# Side-chain replacements in a minibinder against a Phytoplasma CSD domain-containing protein

The target was a CSD domain-containing protein from Phytoplasma.

Target sequence: MSNNTKSISAFEGIVKWNAIDKGYGFIKSVKPMGEVLFNQIAEEFSIDETEIEQFINEREKLEDDLFFHCNSIVVGNEEAALSHYQEIKYKVLKENDRVRFFIKLVKGREQACYIKKED

Starting binder sequence: GMSAREILAAAMKEVAAEQGYEAEVDVNMDKKGTVYLALLVDGDFLGASFRLQDSEAEYDEEERERLLRENYDKVEERLREEVLSLLQ

Co-folded model of the target and the binder:
């Protein structure tokens, strides 16, 4: 309660490549796009702030491509109301799509999480 | 027969096994010659990449396969380093 001001960096980038049949891909041109309050993230994605504490503010190597798994792609409430087929098409990230996301460490390695396609 | 990507993936699965991990492995190359490694280990998805060549050329599927075969030892050595790093 006393720490409502905690925040974490959000990032933006460009989908470099997505192996849809294998369920993973990489994001290029990753850069910070501002900070978001923990409570806003927790509300938006329905997650505990303890999960958000695992996100990072700064990348170890700024120029590296950033790994993602397809399970880290999220859809908005409006997209969730669409048919299952339309939801699948929206979650398909394509080369050069613009995305926003957070970055977490898994076994000491960066990966994108809570990835949203930008309009 | 098996493609170079499949042979490399199998080799990296063996590298993980030598370290005591049962892993699912995928190896791929994009049209610019960047090699990608993906692992599923203990329920975690992990990935790494490295640039094989600095080139403005774009490679079709057949050319990417040839590039992997021609550079097999270099790619295998680098992928081994990445697997070992990911599993530390």
């Amino acid at each position: 309660m006393s720490n409502n001001t905690k925040s974490i960096s959000a990032f933006e980038g460009i989908v470099k490549w997505n192996a849809i049949d294998k369920g993973y891909g990489f994001i290029k041109s990753v850069k910070p796009m501002g900070e978001v309050l923990f409570n806003q993230i927790a509300e938006e994605f329905s997650i505990d702030e303890t999960e958000i504490e695992q996100f990072i503010n700064e990348r170890e190597k700024l120029e590296d491509d950033l790994f993602f798994h397809c399970n880290s792609i999220v859809v908005g409430n409006e997209e969730a109301a669409l048919s299952h087929y339309q939801e699948i098409k929206y979650k398909v990230l394509k080369e050069n799509d613009r995305v926003r996301f957070f970055i977490k460490l898994v076994k000491g390695r960066e990966q994108a999480c809570y990835i949203k396609k930008e309009d | 027969g098996m493609s170079a990507r499949e042979i490399l993936a199998a080799a990296m699965k063996e590298v993980a096994a030598e370290q005591g991990y049962e892993a699912e492995v995928d190896v791929n190359m994009d049209k610019k010659g960047t090699v990608y490694l993906a692992l599923l280990v203990d329920g975690d998805f992990l990935g790494a990449s490295f640039r094989l060549q600095d080139s403005e050329a774009e490679y079709d599927e057949e050319e990417r396969e040839r590039l992997l075969r021609e550079n097999y030892d270099k790619v295998e050595e680098r992928l081994r380093e990445e697997v070992l790093s990911l599993l530390q």

All structures and binding outcomes here were predicted from computed models of the interface, and none was measured.

## Q53P

The first mutant put proline in place of Gln53, a binder loop residue with no lasting contact with the target. Predicted affinity for Q53P was essentially unaltered, so the starting design remained the current lead. Pro53 also stayed clear of the target, which probably explained the tolerance. Elsewhere, binder Tyr36 gained a hydrogen bond to target Trp17.

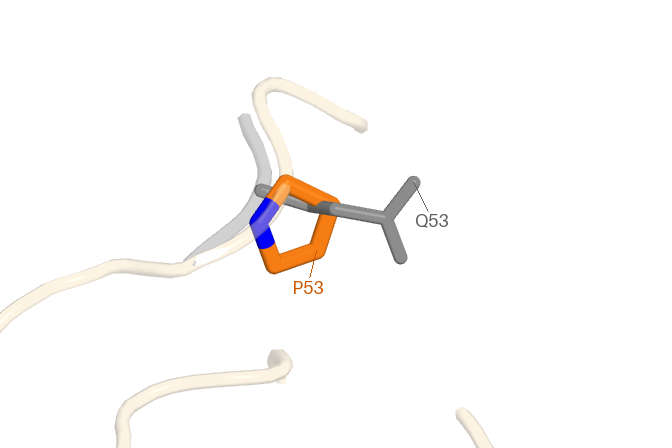
Q53P, with the old side chain gray and the new one orange; target residues, blue in close-ups, were too distant to draw. Only one of the repeated predictions is pictured each time, with dashes for its possible hydrogen bonds; the description keeps to bonds found in a majority of the models.

## F45I

Phe45, on the binder's third strand, lay against target Phe67 and His69 and made a backbone hydrogen bond to Gln111. After F45I, the binder was predicted to bind far more loosely. The mutant could not be placed reliably on the target. Isoleucine is hydrophobic too, but its branched shape probably could not substitute for a flat ring against aromatic partners.

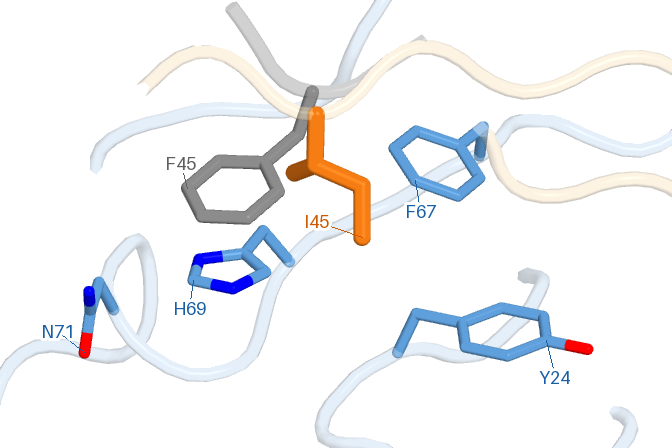
F45I beside target Tyr24, Phe67, His69 and Asn71.

## T34S and A38M

Both replacements fell on the binder's second strand, where Thr34 grazed target Lys16 and Asp65, and Ala38 rested on target Tyr24. The pair greatly improved predicted affinity for the target, and this mutant became the current lead.

Met38 kept Tyr24 and also reached target Phe67, while Ser34 only brushed Lys16. Binder Asp30 settled against target Trp17 and lost its salt bridge to Lys16, and binder Tyr36 lost its hydrogen bond to that lysine. Methionine plausibly filled space by the aromatic rings that alanine had left empty, although this mutant could not divide the credit between the replacements.

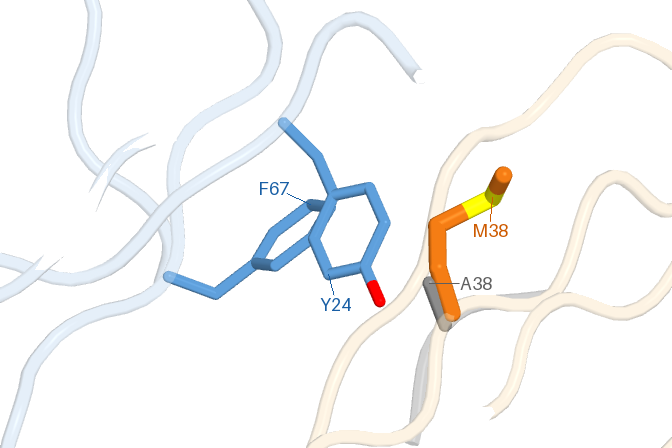
A38M beside target Tyr24 and Phe67.

## D26M

Asp26, on the binder's first strand, sat against target Lys22 and Tyr24, forming a salt bridge with the lysine and a hydrogen bond with the tyrosine. Computed affinity after D26M was sharply reduced. Met26 still touched both residues but made neither polar interaction, and a new hydrogen bond from binder Asn28 to Tyr24 did not compensate. The site apparently needed the carboxylate as well as packing.

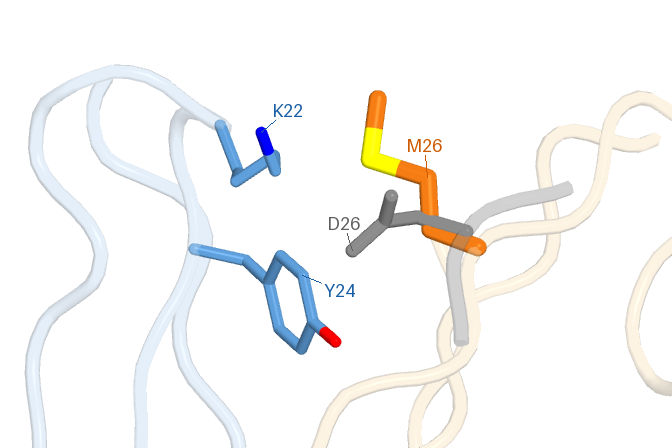
D26M beside target Lys22 and Tyr24.

## D42Y

Asp42, in a binder loop, made only glancing contact with target Lys107. Predicted affinity for D42Y was severely compromised. Tyr42 found no stable partner on the target, although binder Asp30 and Tyr36 regained their bonds to target Lys16, and Tyr36 added one to target Asp65. Losing a negative charge near Lys107 may have mattered.

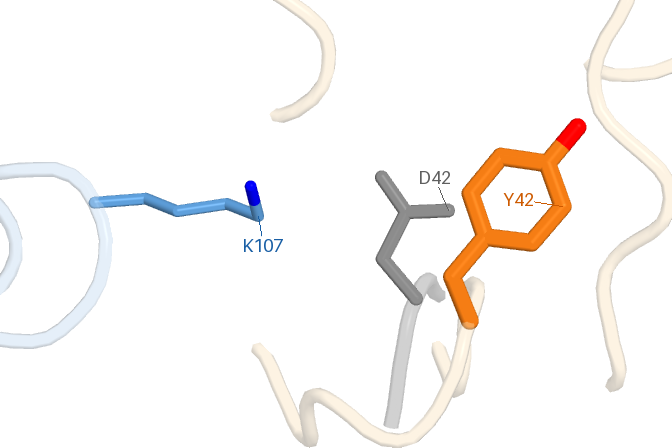
D42Y near target Lys107.

## D42N

The same binder aspartate, at the fringe of target Lys107, next became asparagine, which is similar in size but neutral. After D42N, the binder was expected to bind much more loosely. Asn42 had no persistent target contact, and the bonds from binder Asp30 and Tyr36 to target Lys16 returned. Bulk could hardly explain both results at this position, which suggested a role for aspartate's charge or its influence on loop shape.

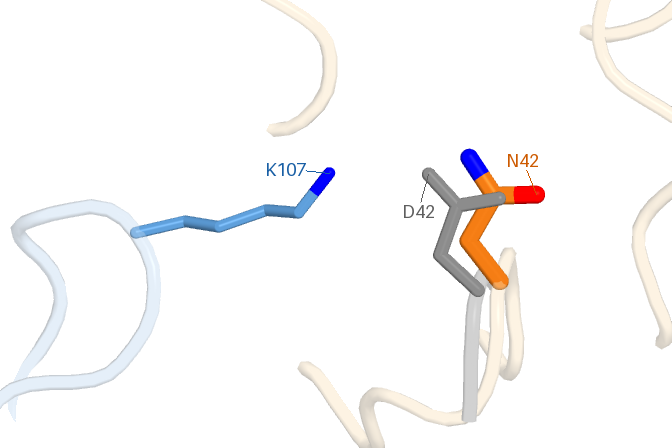
D42N near target Lys107.

## M38H and D44E

Binder Met38 lay on target Tyr24 and Phe67, while Asp44, on the binder's third strand, touched target Val106 and formed a salt bridge with Lys107. Together, M38H and D44E greatly weakened modelled affinity. No trustworthy bound arrangement emerged. A polar ring at position 38, a longer acid at 44, or both could have been responsible.

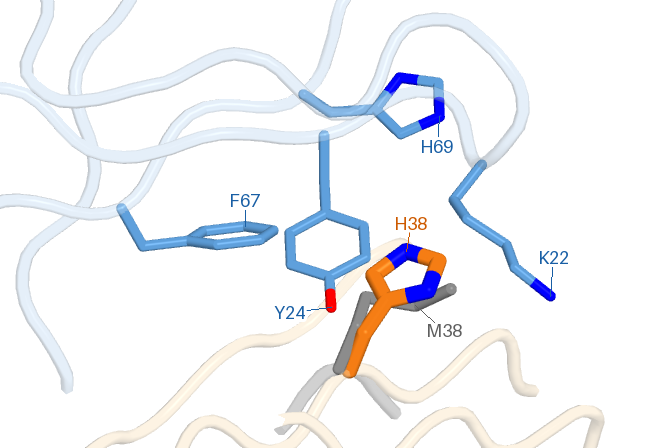
M38H among target Lys22, Tyr24, Phe67 and His69.

## M38L

This mutant changed only binder Met38, offering leucine to target Tyr24 and Phe67. Predicted affinity after M38L was greatly reduced. Leu38 touched the same rings, so the contacts alone did not explain the loss. Methionine's flexible, unbranched chain may have fitted them in a way that forked leucine could not.

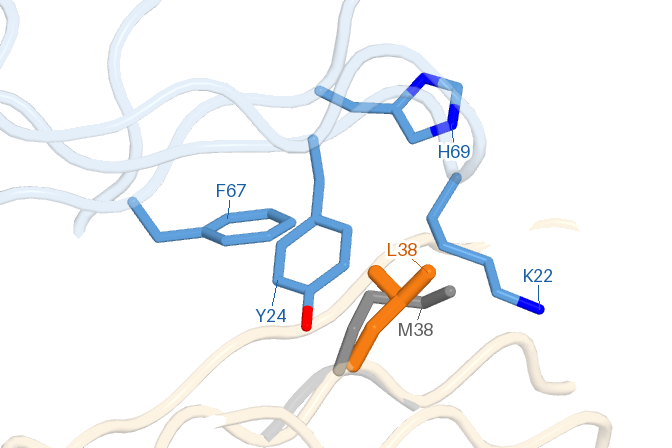
M38L among target Lys22, Tyr24, Phe67 and His69.

## D26G and A48S

Binder Asp26 bonded to target Lys22 and Tyr24, whereas Ala48, on the binder's third strand, only skimmed target Phe26 and Arg109. Computed affinity for D26G with A48S was badly compromised. The binder's position on the target became uncertain. Given D26M, removal of the carboxylate was the likelier cause, though the serine could have contributed.

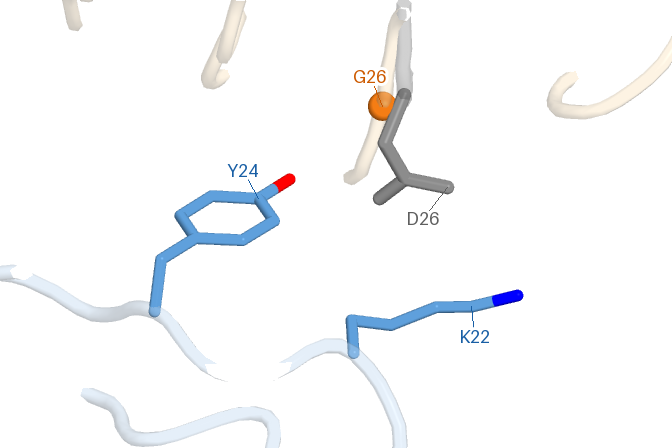
D26G beside target Lys22 and Tyr24.

## E82D and L86F

On the binder's second helix, Glu82 lightly touched target Arg109 and Leu86 leaned against it. After E82D and L86F, the binder was predicted to bind more loosely. Asp82 formed a salt bridge with Arg109, and Phe86 kept the packing. Elsewhere, binder Asn28 and Asp30 came off target Trp17 as polar bonds formed to target Lys16 and Asp65. That rearrangement may have outweighed the new salt bridge.

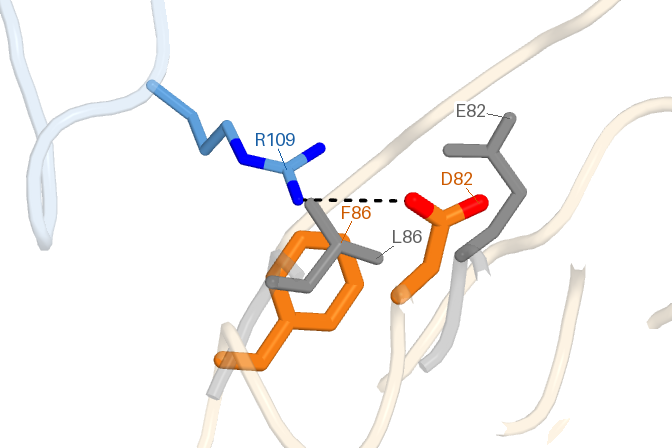
L86F and E82D around target Arg109.

## M38I

Isoleucine replaced binder Met38, the partner of target Tyr24 and Phe67. M38I weakened predicted affinity, though less than M38L had. Ile38 kept both rings and added target Phe26, and new polar bonds appeared elsewhere. However, binder Asp26 lost its packing against target Lys22 and Tyr24, and binder Asn28 left target Trp17. A branched side chain again seemed to fit less well, here perhaps at its neighbours' expense.

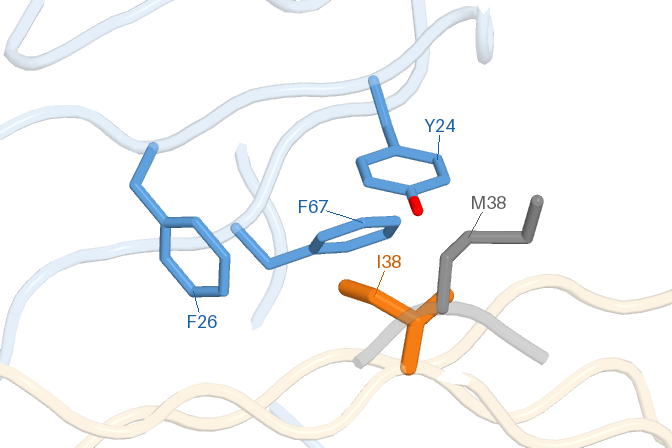
M38I beside target Tyr24, Phe26 and Phe67.

## A48V

Binder Ala48, which scarcely reached target Phe26 and Arg109, was enlarged to valine. Modelled affinity after A48V was reduced. Val48 pressed against Arg109, and binder Tyr36 regained its hydrogen bond to target Lys16. These added contacts left the decline unexplained.

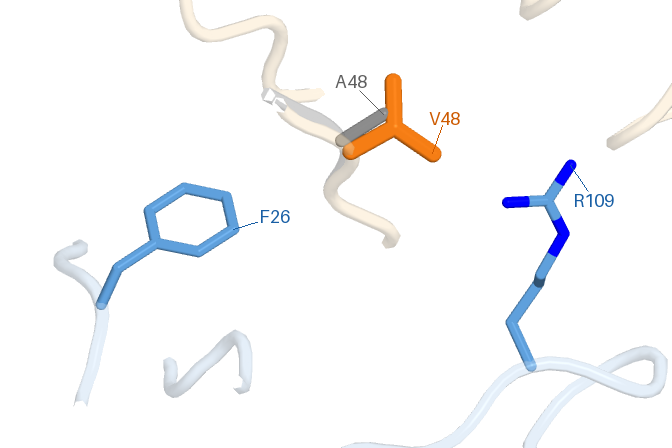
A48V beside target Phe26 and Arg109.

## F45S

Serine replaced binder Phe45, removing the ring that met target Phe67 and His69. Predicted affinity for F45S was heavily compromised. Ser45 still touched both and kept the backbone hydrogen bond to target Gln111. Among other shifts, binder Asn28 and Asp30 left target Trp17, and binder Lys31 lost its salt bridge to target Glu95. Taken with F45I, this suggested that the broad aromatic surface mattered.

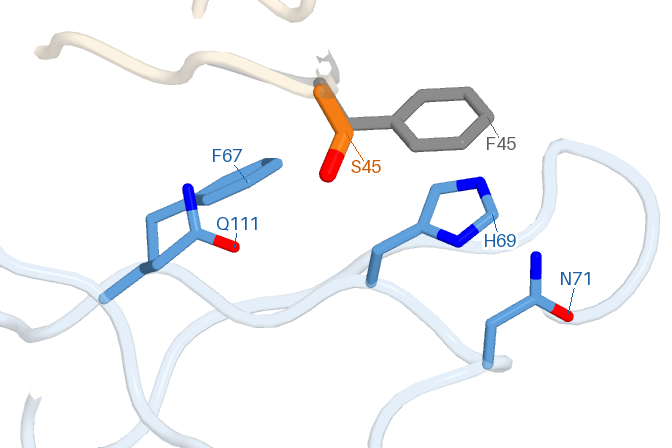
F45S beside target Phe67, His69, Asn71 and Gln111.

## E76A

Glu76, on the binder's second helix, had no sustained contact with the target. After E76A, the binder was predicted to bind tighter, and the replacement joined T34S and A38M in the current lead. Ala76 did not engage the target either, so the contacts gave no explanation. Alanine favors helices and might have steadied the fold, but that was only a conjecture.

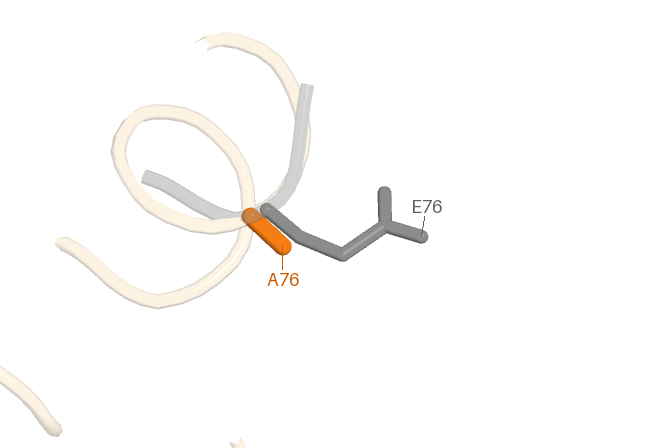
E76A, with no target residue close enough to draw.

## S85T and L86Q

Ser85 and Leu86, on the binder's second helix, met target Arg109 through a hydrogen bond and packing, respectively. S85T with L86Q left predicted affinity about as it was, and neither was carried forward. Thr85 made a backbone hydrogen bond to Arg109, while Gln86 only grazed it. Either this patch was forgiving or the replacements offset each other.

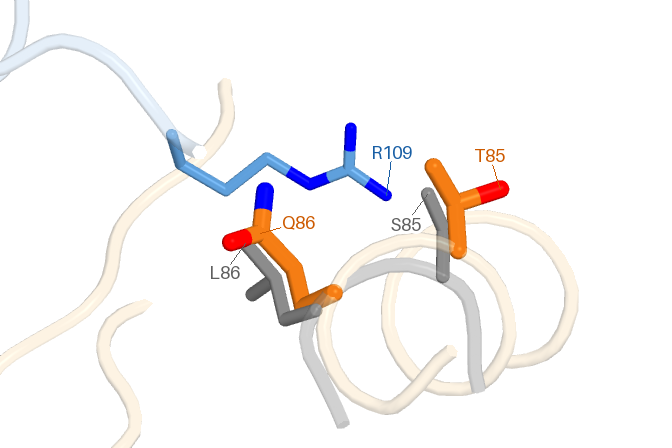
S85T and L86Q around target Arg109.

## D26E and D44E

Binder Asp26 and Asp44 formed salt bridges with target Lys22 and Lys107, respectively, and each was lengthened by one methylene group. Computed affinity after D26E and D44E was steeply reduced. The model gave no dependable placement for the binder. Because both charges were preserved, geometry probably mattered at one or both sites.

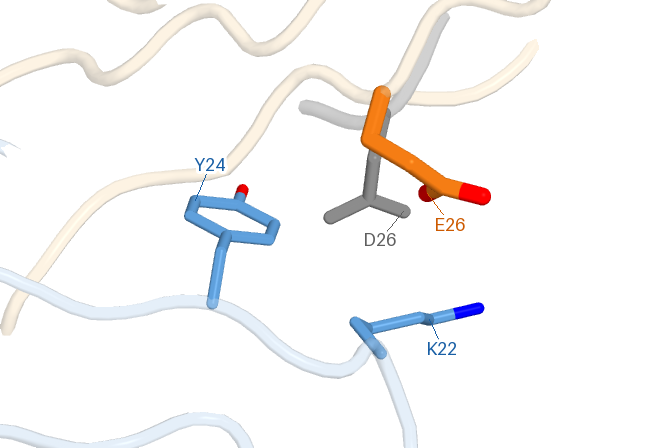
D26E beside target Lys22 and Tyr24.

## S3T and M38A

This mutant changed Ser3, a binder loop residue with no regular target contact, and restored alanine where binder Met38 spanned target Tyr24 and Phe67. Predicted affinity for the pair was strongly compromised. Thr3 stayed off the target, and Ala38 kept Tyr24 but lost Phe67. With Ser34 still present, this pointed to methionine as the source of the earlier gain, although S3T prevented a clean test.

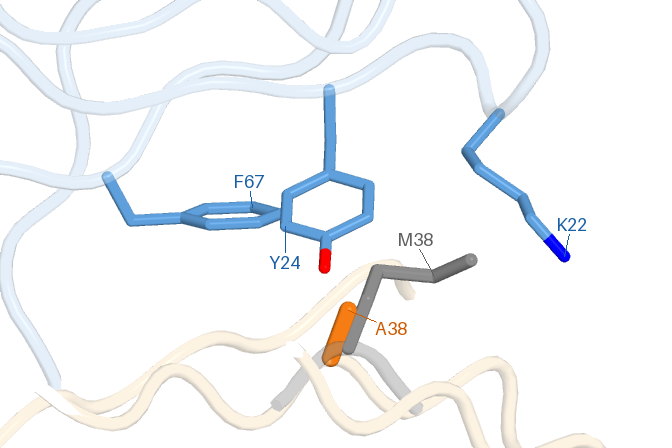
M38A beside target Lys22, Tyr24 and Phe67.

## A48M and S49D

On the binder's third strand, Ala48 brushed target Phe26 and Ser49 rested against it. After A48M and S49D, the binder was expected to bind much as before, so the current lead was kept. Met48 still hardly met Phe26. Asp49 kept that ring and gained a salt bridge to target Lys16, but also lay against target Asp65, whose like charge may have cancelled the benefit.

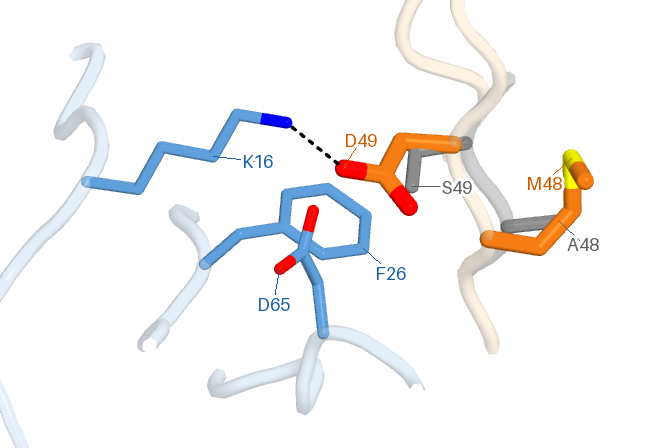
S49D and A48M beside target Lys16, Phe26 and Asp65.

## The final design and what the target wanted

The best design carried T34S, A38M and E76A, and was predicted to bind far better than the start, with a confidently modelled interface.

Final binder sequence: GMSAREILAAAMKEVAAEQGYEAEVDVNMDKKGSVYLMLLVDGDFLGASFRLQDSEAEYDEEERERLLRENYDKVAERLREEVLSLLQ

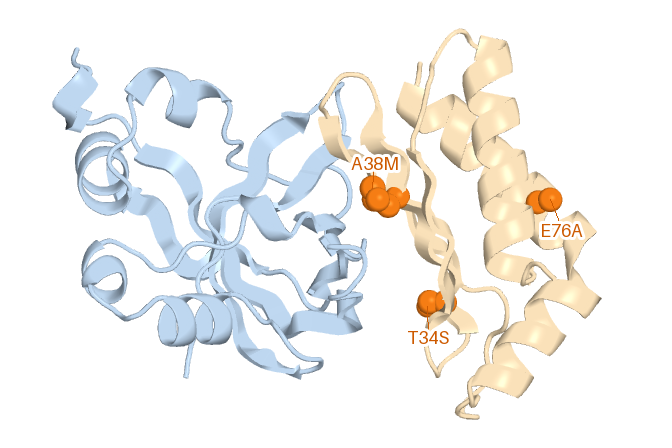
The final complex, with the target pale blue, the binder pale orange and the side chains that differ from the start as orange spheres.

The predictions favored a binder whose strands closely covered the target's exposed aromatic rings. That meant phenylalanine at binder position 45 against target Phe67 and His69, and a long, unbranched methionine at 38 across Tyr24 and Phe67. Binder Tyr36 covered target Trp17 and Phe26, and binder Leu46 met target Val106 and Lys107, though neither was varied.

Around this core, the predictions favored aspartates facing the target's lysines: binder Asp26 at Lys22, and binder Asp42 and Asp44 near Lys107. The case for Asp44 was the least direct, since it was never replaced alone. Alanine was preferred to glutamate at binder position 76, and some change was tolerated at 49, 53, 85 and 86.

The predictions argued against small or branched side chains at binder positions 38 and 45, neutral ones at 26 and 42, valine at 48, and lengthening the acids at 26 and 44 together. Extra polar bonds to target Lys16 or Arg109 were no reliable sign of higher predicted affinity.